The target is a DUF4926 domain-containing protein, with this sequence: MDERFLVELTYKGEVLKYDAEVRNYGYVQKVAVDIDGLLVQFEPDEEGCYRALISPEQVNSKDNKLEIGLLQAIAQKLESLQP

The starting binder is a nanobody, numbered sequentially along its chain: QVQLVESGGGMVQPGGSLRLSCAASGFTFSDYSMSWVRRAPGKGPEWVSYISNLSAVLLYADSVKGRFTISRDNAKNTLYLQMNSLKPEDTALYYCARSGPDEFEPDYWGQGTQVTVSS

Computed backbone of the complex, before any changes:
Amino acid sequence: MDERFLVELTYKGEVLKYDAEVRNYGYVQKVAVDIDGLLVQFEPDEEGCYRALISPEQVNSKDNKLEIGLLQAIAQKLESLQP
Amino acid sequence: QVQLVESGGGMVQPGGSLRLSCAASGFTFSDYSMSWVRRAPGKGPEWVSYISNLSAVLLYADSVKGRFTISRDNAKNTLYLQMNSLKPEDTALYYCARSGPDEFEPDYWGQGTQVTVSS
């Protein structure tokens, strides 16, 4: 069952909000986060830490939107939302 | 002085595995993103994989996805590349490279370690 929610975090002094959706791929759950029109998949590792797996196209297709620190902050926020 | 020293290369048969290591010194390792870049004979550099400074952002070239795994141990100042299901086309000189905390483009490179996949 896919579940939608809002990821809210403070980053560099600003409160940011992004739409997110839990997506099920069999026994693996991933979280898709819409970052200003760029859909980024986050998935847990074996220790439960979330990681963004990005593609070469996402790096090369935009000149200004994939901020590594923001992605890491979102991953940390997702980890804190795990019960 | 910034140093990146690669090791773990060698000769292996197709289908084999190798684990590359990169020992970093001369800078605060946990502040930098890291990459593996390879140069095959007669070809230019190819970006193989990337890992952000806290390991929360990963990237793989399509040609290695599912076979290679990048990791880092910030406590040991070491970057790793686990290479499984190796193919002859993986034959190359593999470089460890670092990038600024929000940059994908490397600003420093090691000397490389040779990986040769052949019968």

All the structures and binding outcomes here come from computation, and none has been measured.

Does the pair L54R and D102W improve binding, or is it a liability? It is predicted to be a serious liability. In the parent, for now the starting nanobody, CDR2 residue L54 rests against target Q72 and hydrogen-bonds to it through the backbone, while D102 in CDR3 bonds to the backbone of target G69. With both enlarged, the binder cannot be placed reliably, and neither substitution can be singled out.

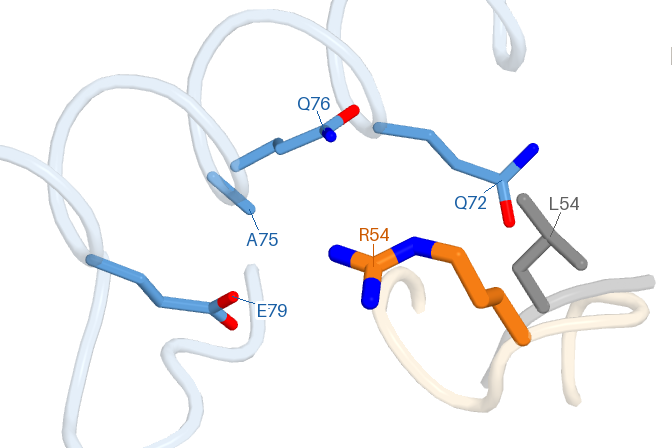
L54R near target Q72, A75 and Q76, with the old side chain gray, the new one orange and target residues blue. Here and below, any dashes link polar atoms that lie close in one sampled model; a bond that most other predictions lack is treated as absent in the text.

How do A56V and F104M alter the way the binder recognises the target? Predicted recognition worsens. Valine at 56, in CDR2, keeps the backbone bond to target A52 and adds contact with target A75. In CDR3, however, F104 covers target V59 and I68, whereas methionine reaches only V59. That lost hydrophobic contact may outweigh the gain.

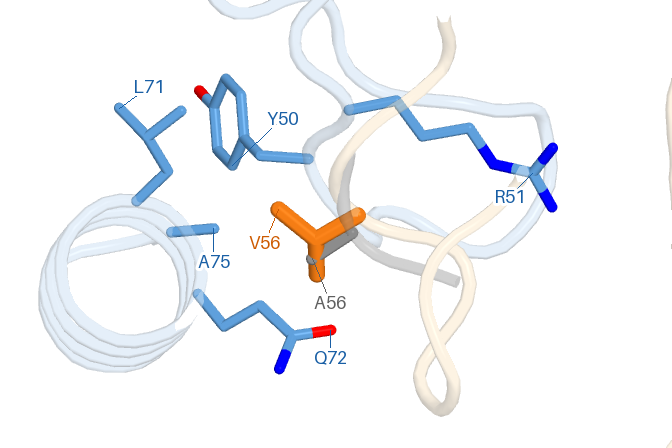
A56V beside target L71, Q72 and A75.

Do L54Q and F104I favour or disfavour binding? In the model they disfavour it. Glutamine keeps the backbone bond to target Q72 but gives up leucine's packing, and isoleucine loses target I68. The recurring loss suggests that an aromatic ring at 104 spans this patch better, though neither trial isolates it.

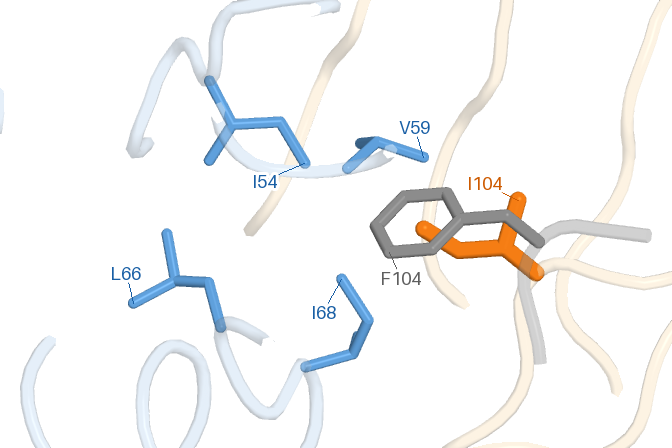
F104I among target I54, V59, L66 and I68.

Do S52R and L54V strengthen binding? No, predicted binding gets much weaker. The parent's S52 and L54, both in CDR2, hold target Q72 on a helix, and the variant has no dependable bound structure. Arginine may be too long for the space that serine occupies.

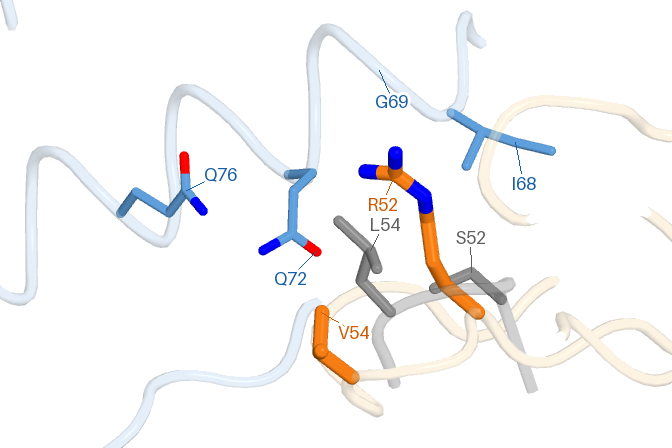
S52R and L54V near target I68, G69 and Q72.

Is S52R an improvement or a liability when paired with F104M? It is a large predicted liability. The pair alters both serine's hydrogen bond to target Q72 and the ring lying over target V59 and I68, and the new contacts are too uncertain to describe. Suspicion of arginine grows, although it again has company.

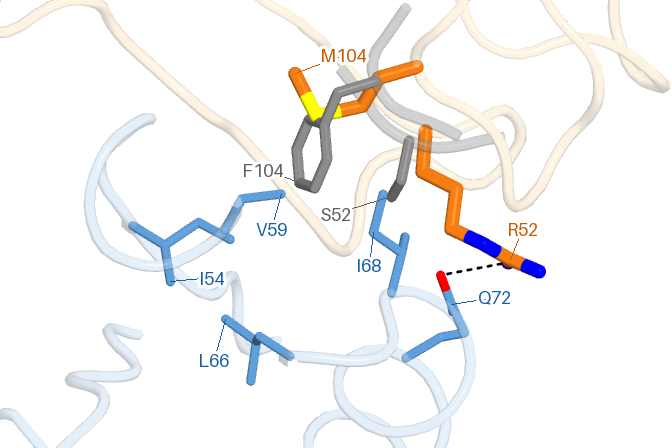
S52R and F104M with target V59, I68 and Q72.

What do S52D and L59I do to recognition? Modelled recognition is about unchanged, so the parent stays. Aspartate keeps the hydrogen bond to target Q72 and adds contact with target I68. At 59 in CDR2, isoleucine still meets target I54, S55 and P56 but loses leucine's reach to V59. Both substitutions could be neutral, or they could cancel.

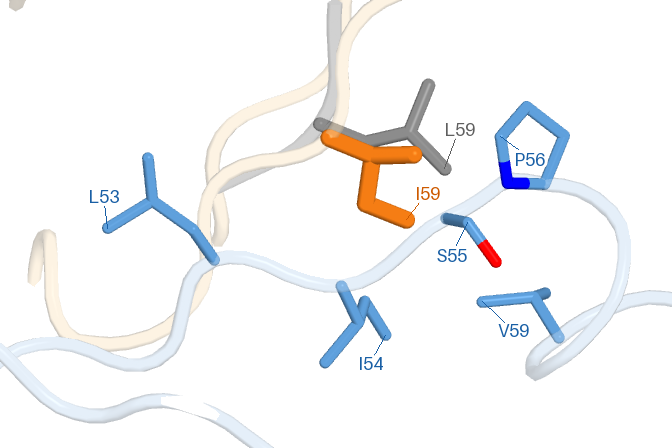
L59I against target I54, S55, P56 and V59.

Do L59D and F104Y work for binding or against it? They are predicted to work strongly against it, and no convincing complex emerges. The parent's L59 and F104 both lie on largely nonpolar surface around target V59. Burying aspartate's charge there would plausibly be costly, while tyrosine's share cannot be read from this pair.

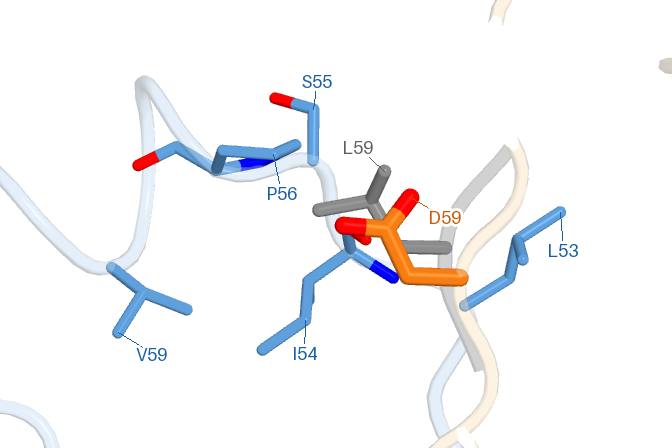
L59D facing target I54, P56 and V59.

Does combining Y50D with L58I tighten binding? No, computed binding is far weaker. In the parent's CDR2, Y50 leans on target I68, while L58 touches target R51 and pairs its backbone with A52 and I54 of the target's strand. The variant's placement is unresolved. Putting a charge beside a hydrophobic residue may be the problem, but isoleucine could contribute too.

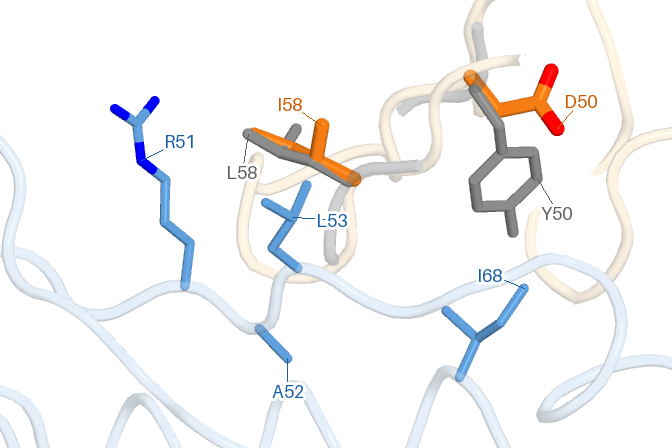
L58I and Y50D with target R51, A52, L53 and I68.

Does N53H alone improve binding, or is it a liability? On this parent it is a predicted liability. N53 in CDR2 hydrogen-bonds to target Q72, and with histidine the model finds no trustworthy arrangement. Perhaps the ring cannot reproduce an amide bond on which this parent relies.

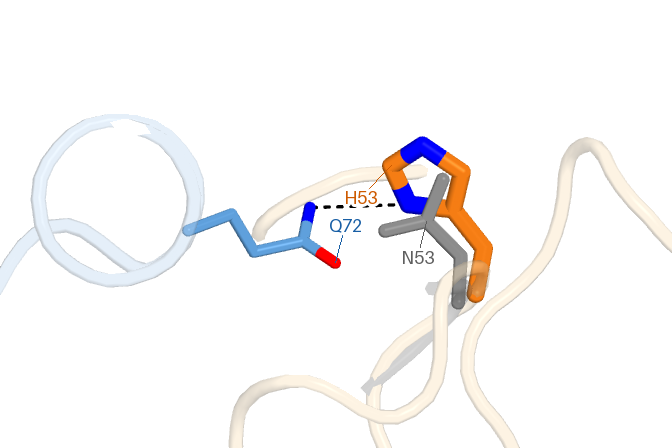
N53H next to target Q72.

How does S52D by itself alter recognition? Predicted recognition improves, and this design becomes the parent. Like serine, aspartate hydrogen-bonds to target Q72, whose amide is a natural donor for a carboxylate, and it also meets target I68. Binder framework residue W47 gains contact with target V59, though binder L54 loses its backbone bond to Q72. Looking back, L59I probably masked this benefit.

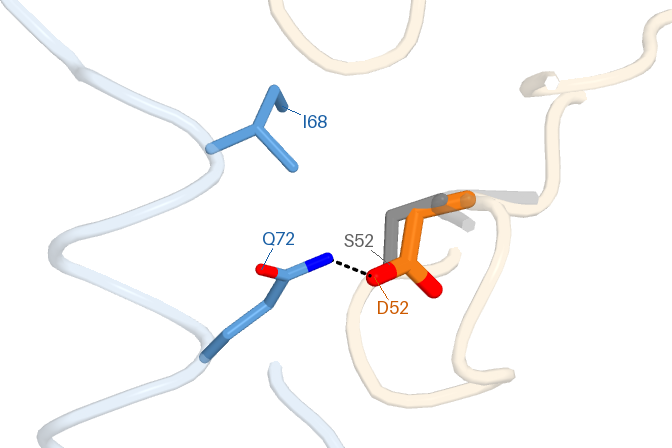
S52D beside target I68 and Q72.

Do A56M and V57W favour or disfavour binding? They heavily disfavour it in the prediction. Binder A56 bonds to the backbone of target A52, and V57, also in CDR2, nestles among target I54, I68 and L71. The enlarged pair yields no reliable complex, which suggests crowding between the target's strand and helix.

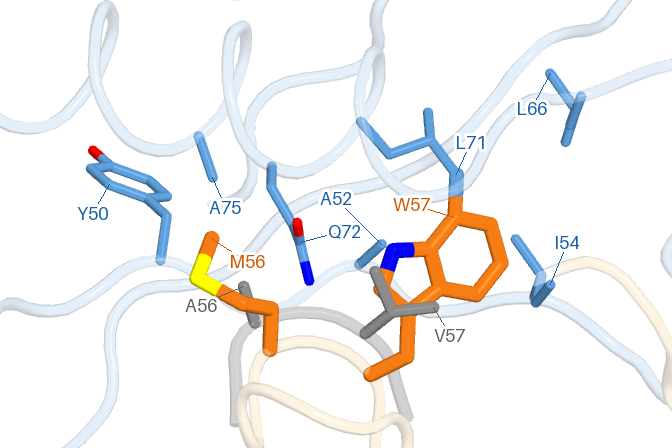
V57W and A56M among target A52, I54, L71 and Q72.

Does V57M on its own strengthen binding? No, binding is expected to be far weaker. Valine's fit against target I54, I68 and L71 gives way to an uncertain binding position. Since methionine is also hydrophobic, the likely requirement is valine's compact shape.

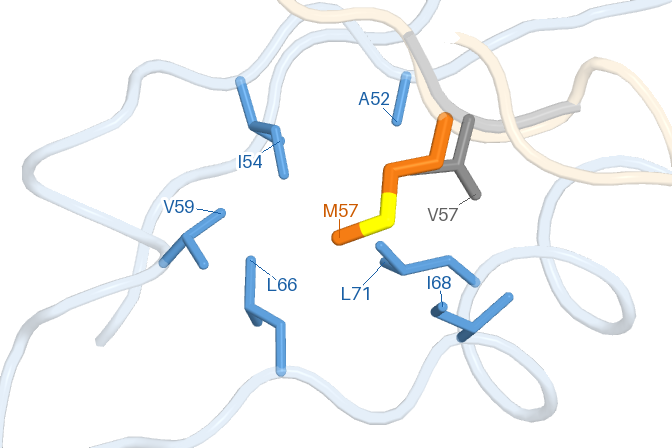
V57M surrounded by target I54, I68 and L71.

Are L58I and P106L an asset or a liability? They are a major predicted liability. Isoleucine preserves the backbone pairing and adds contact with target L53, while CDR3 position 106 has no lasting target contact either way. These local contacts do not explain the drop. Elsewhere, binder W47 loses target V59 and binder F104 loses target I54, so removing proline may reshape the loop.

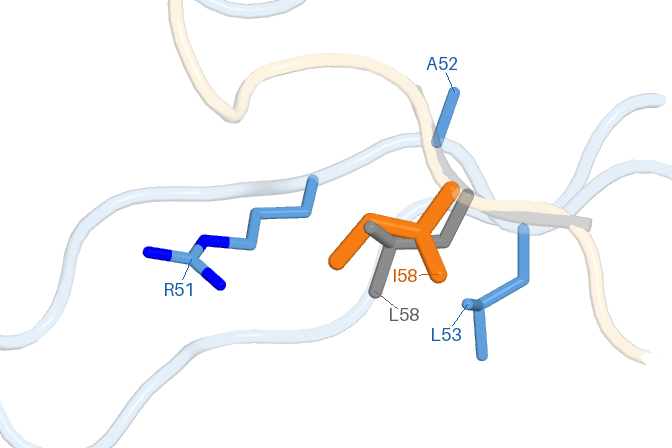
L58I alongside target R51, A52 and L53.

How does recognition respond to S33G and A56S? It improves in the model, and both substitutions join S52D in the parent. Position 33 in CDR1 makes no persistent contact before or after. Serine at 56 retains the backbone bond to target A52 but loses alanine's packing against target Q72. The contacts offer no clear reason for the gain, and neither substitution can claim it alone.

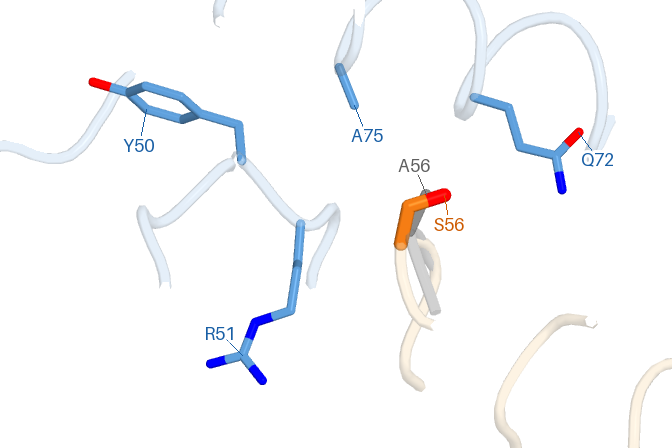
A56S near target Y50, R51, Q72 and A75.

Does N53H favour or disfavour binding in this new setting? It is predicted to do neither, and it is not kept. Histidine only grazes target Q72, where asparagine makes a hydrogen bond. Meanwhile binder W47 gains contact with target P56, and binder framework residue Y60 forms a backbone bond with target I54. These may compensate, making an earlier liability tolerable.

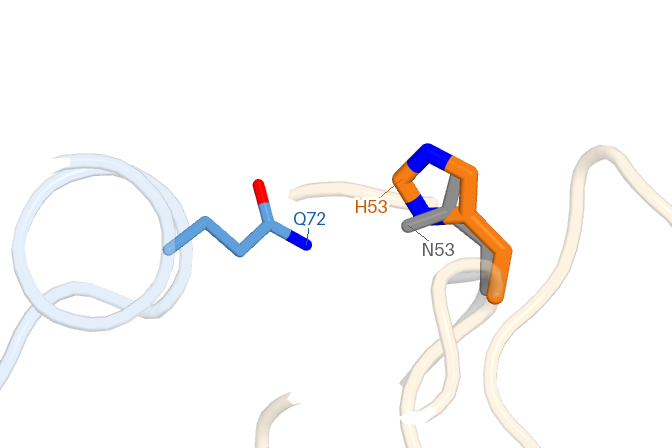
N53H shown with target Q72.

Do L58W and E103I strengthen binding? No, modelled binding falls sharply. Tryptophan keeps the strand pairing and extends its packing to target E43 and A52, but neighbouring binder L59 loses target S55 and P56. In CDR3, isoleucine removes E103's salt bridge to target K65. Either the added bulk or the missing charge could be responsible.

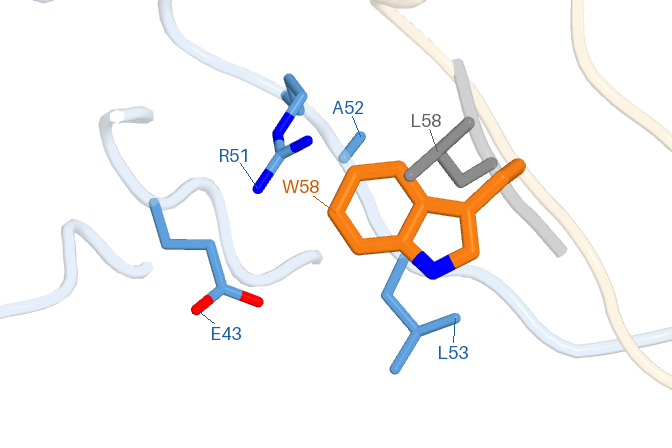
L58W with target E43, R51, A52 and L53.

Does N53H together with F104Y improve binding, or is it a liability? It improves predicted binding, and both enter the parent. Histidine again just brushes target Q72, with the same framework gains. Tyrosine keeps phenylalanine's contacts with target I54, V59 and I68 and adds a hydrogen bond to the backbone of target L66. Because N53H alone is neutral on the same parent, the new hydroxyl is the likely source of the gain.

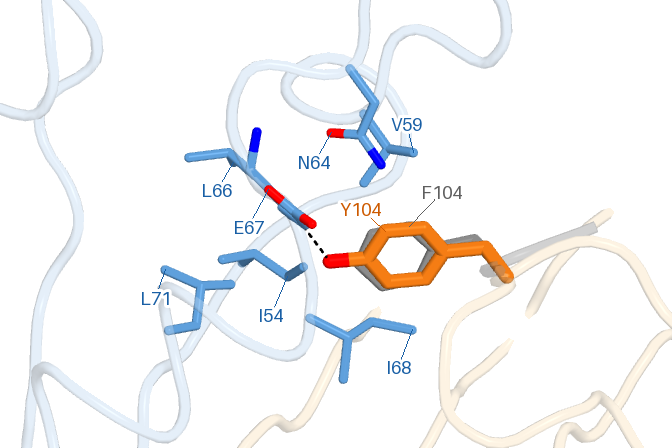
F104Y among target I54, V59, L66 and I68.

How does L59W alter the way the binder recognises the target? Predicted recognition becomes much worse. Tryptophan retains leucine's contacts with target I54 and P56 but loses S55. Around it, binder Y60 loses its backbone bond to target I54, and binder W47 and L58 each lose packing. The large ring may be wedging its neighbours away.

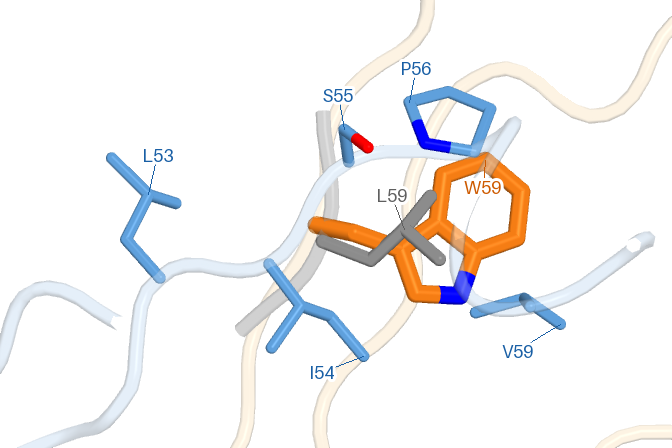
L59W beside target I54, S55 and P56.

Do V57L and L59H favour or disfavour binding? They are computed to disfavour it greatly. In the parent, V57 touches target L71 and L59 lies along target I54, S55 and P56, whereas the variant cannot be positioned with confidence. A longer side chain at 57 and a polar ring at 59 could each spoil the fit.

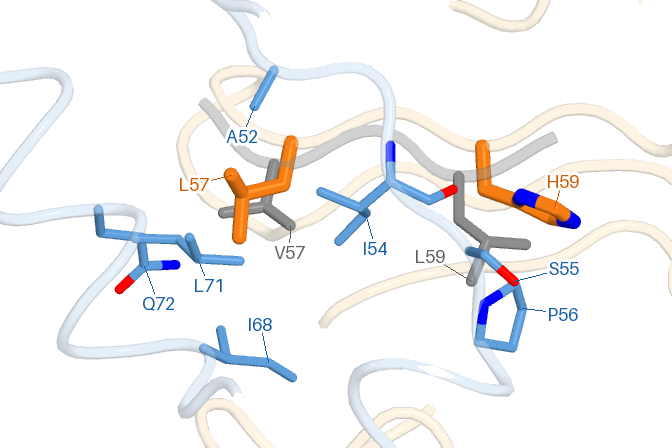
V57L and L59H with target I54, S55, P56 and L71.

The best design overall carries S33G, S52D, N53H, A56S and F104Y. Its interface is confidently modelled, and it is predicted to bind far better than the starting nanobody: QVQLVESGGGMVQPGGSLRLSCAASGFTFSDYGMSWVRRAPGKGPEWVSYIDHLSSVLLYADSVKGRFTISRDNAKNTLYLQMNSLKPEDTALYYCARSGPDEYEPDYWGQGTQVTVSS

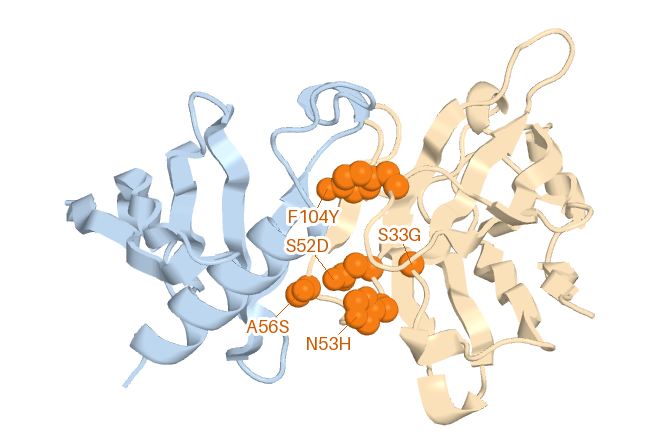
The whole final complex, with the target pale blue, the binder pale orange and the side chains that differ from the start as orange spheres.

What, then, does this target want from a binder? The predictions favour a backbone that pairs with the target's strand at A52 and I54, through binder S56, L58 and Y60. Along that stretch they favour a small residue at 56, compact valine at 57 against target L71, and leucines at 58 and 59. On the helix, binder D52 supplies a short hydrogen-bond acceptor for target Q72, with binder L54 packed alongside. At 104 they favour tyrosine, whose ring covers target I54, V59 and I68 while its hydroxyl reaches the L66 backbone. Binder W47 adds hydrophobic cover over target P56 and V59, and tolerance for histidine at 53 depends on the surrounding design.

The clearest things to avoid, on these predictions, are methionine at 57 and tryptophan at 59, each damaging by itself. Paired substitutions also caution, less decisively, against arginine at 52, aspartate at 50 or 59, replacing the leucine at 54 or 58, removing the ring at 104, and giving up E103 or P106.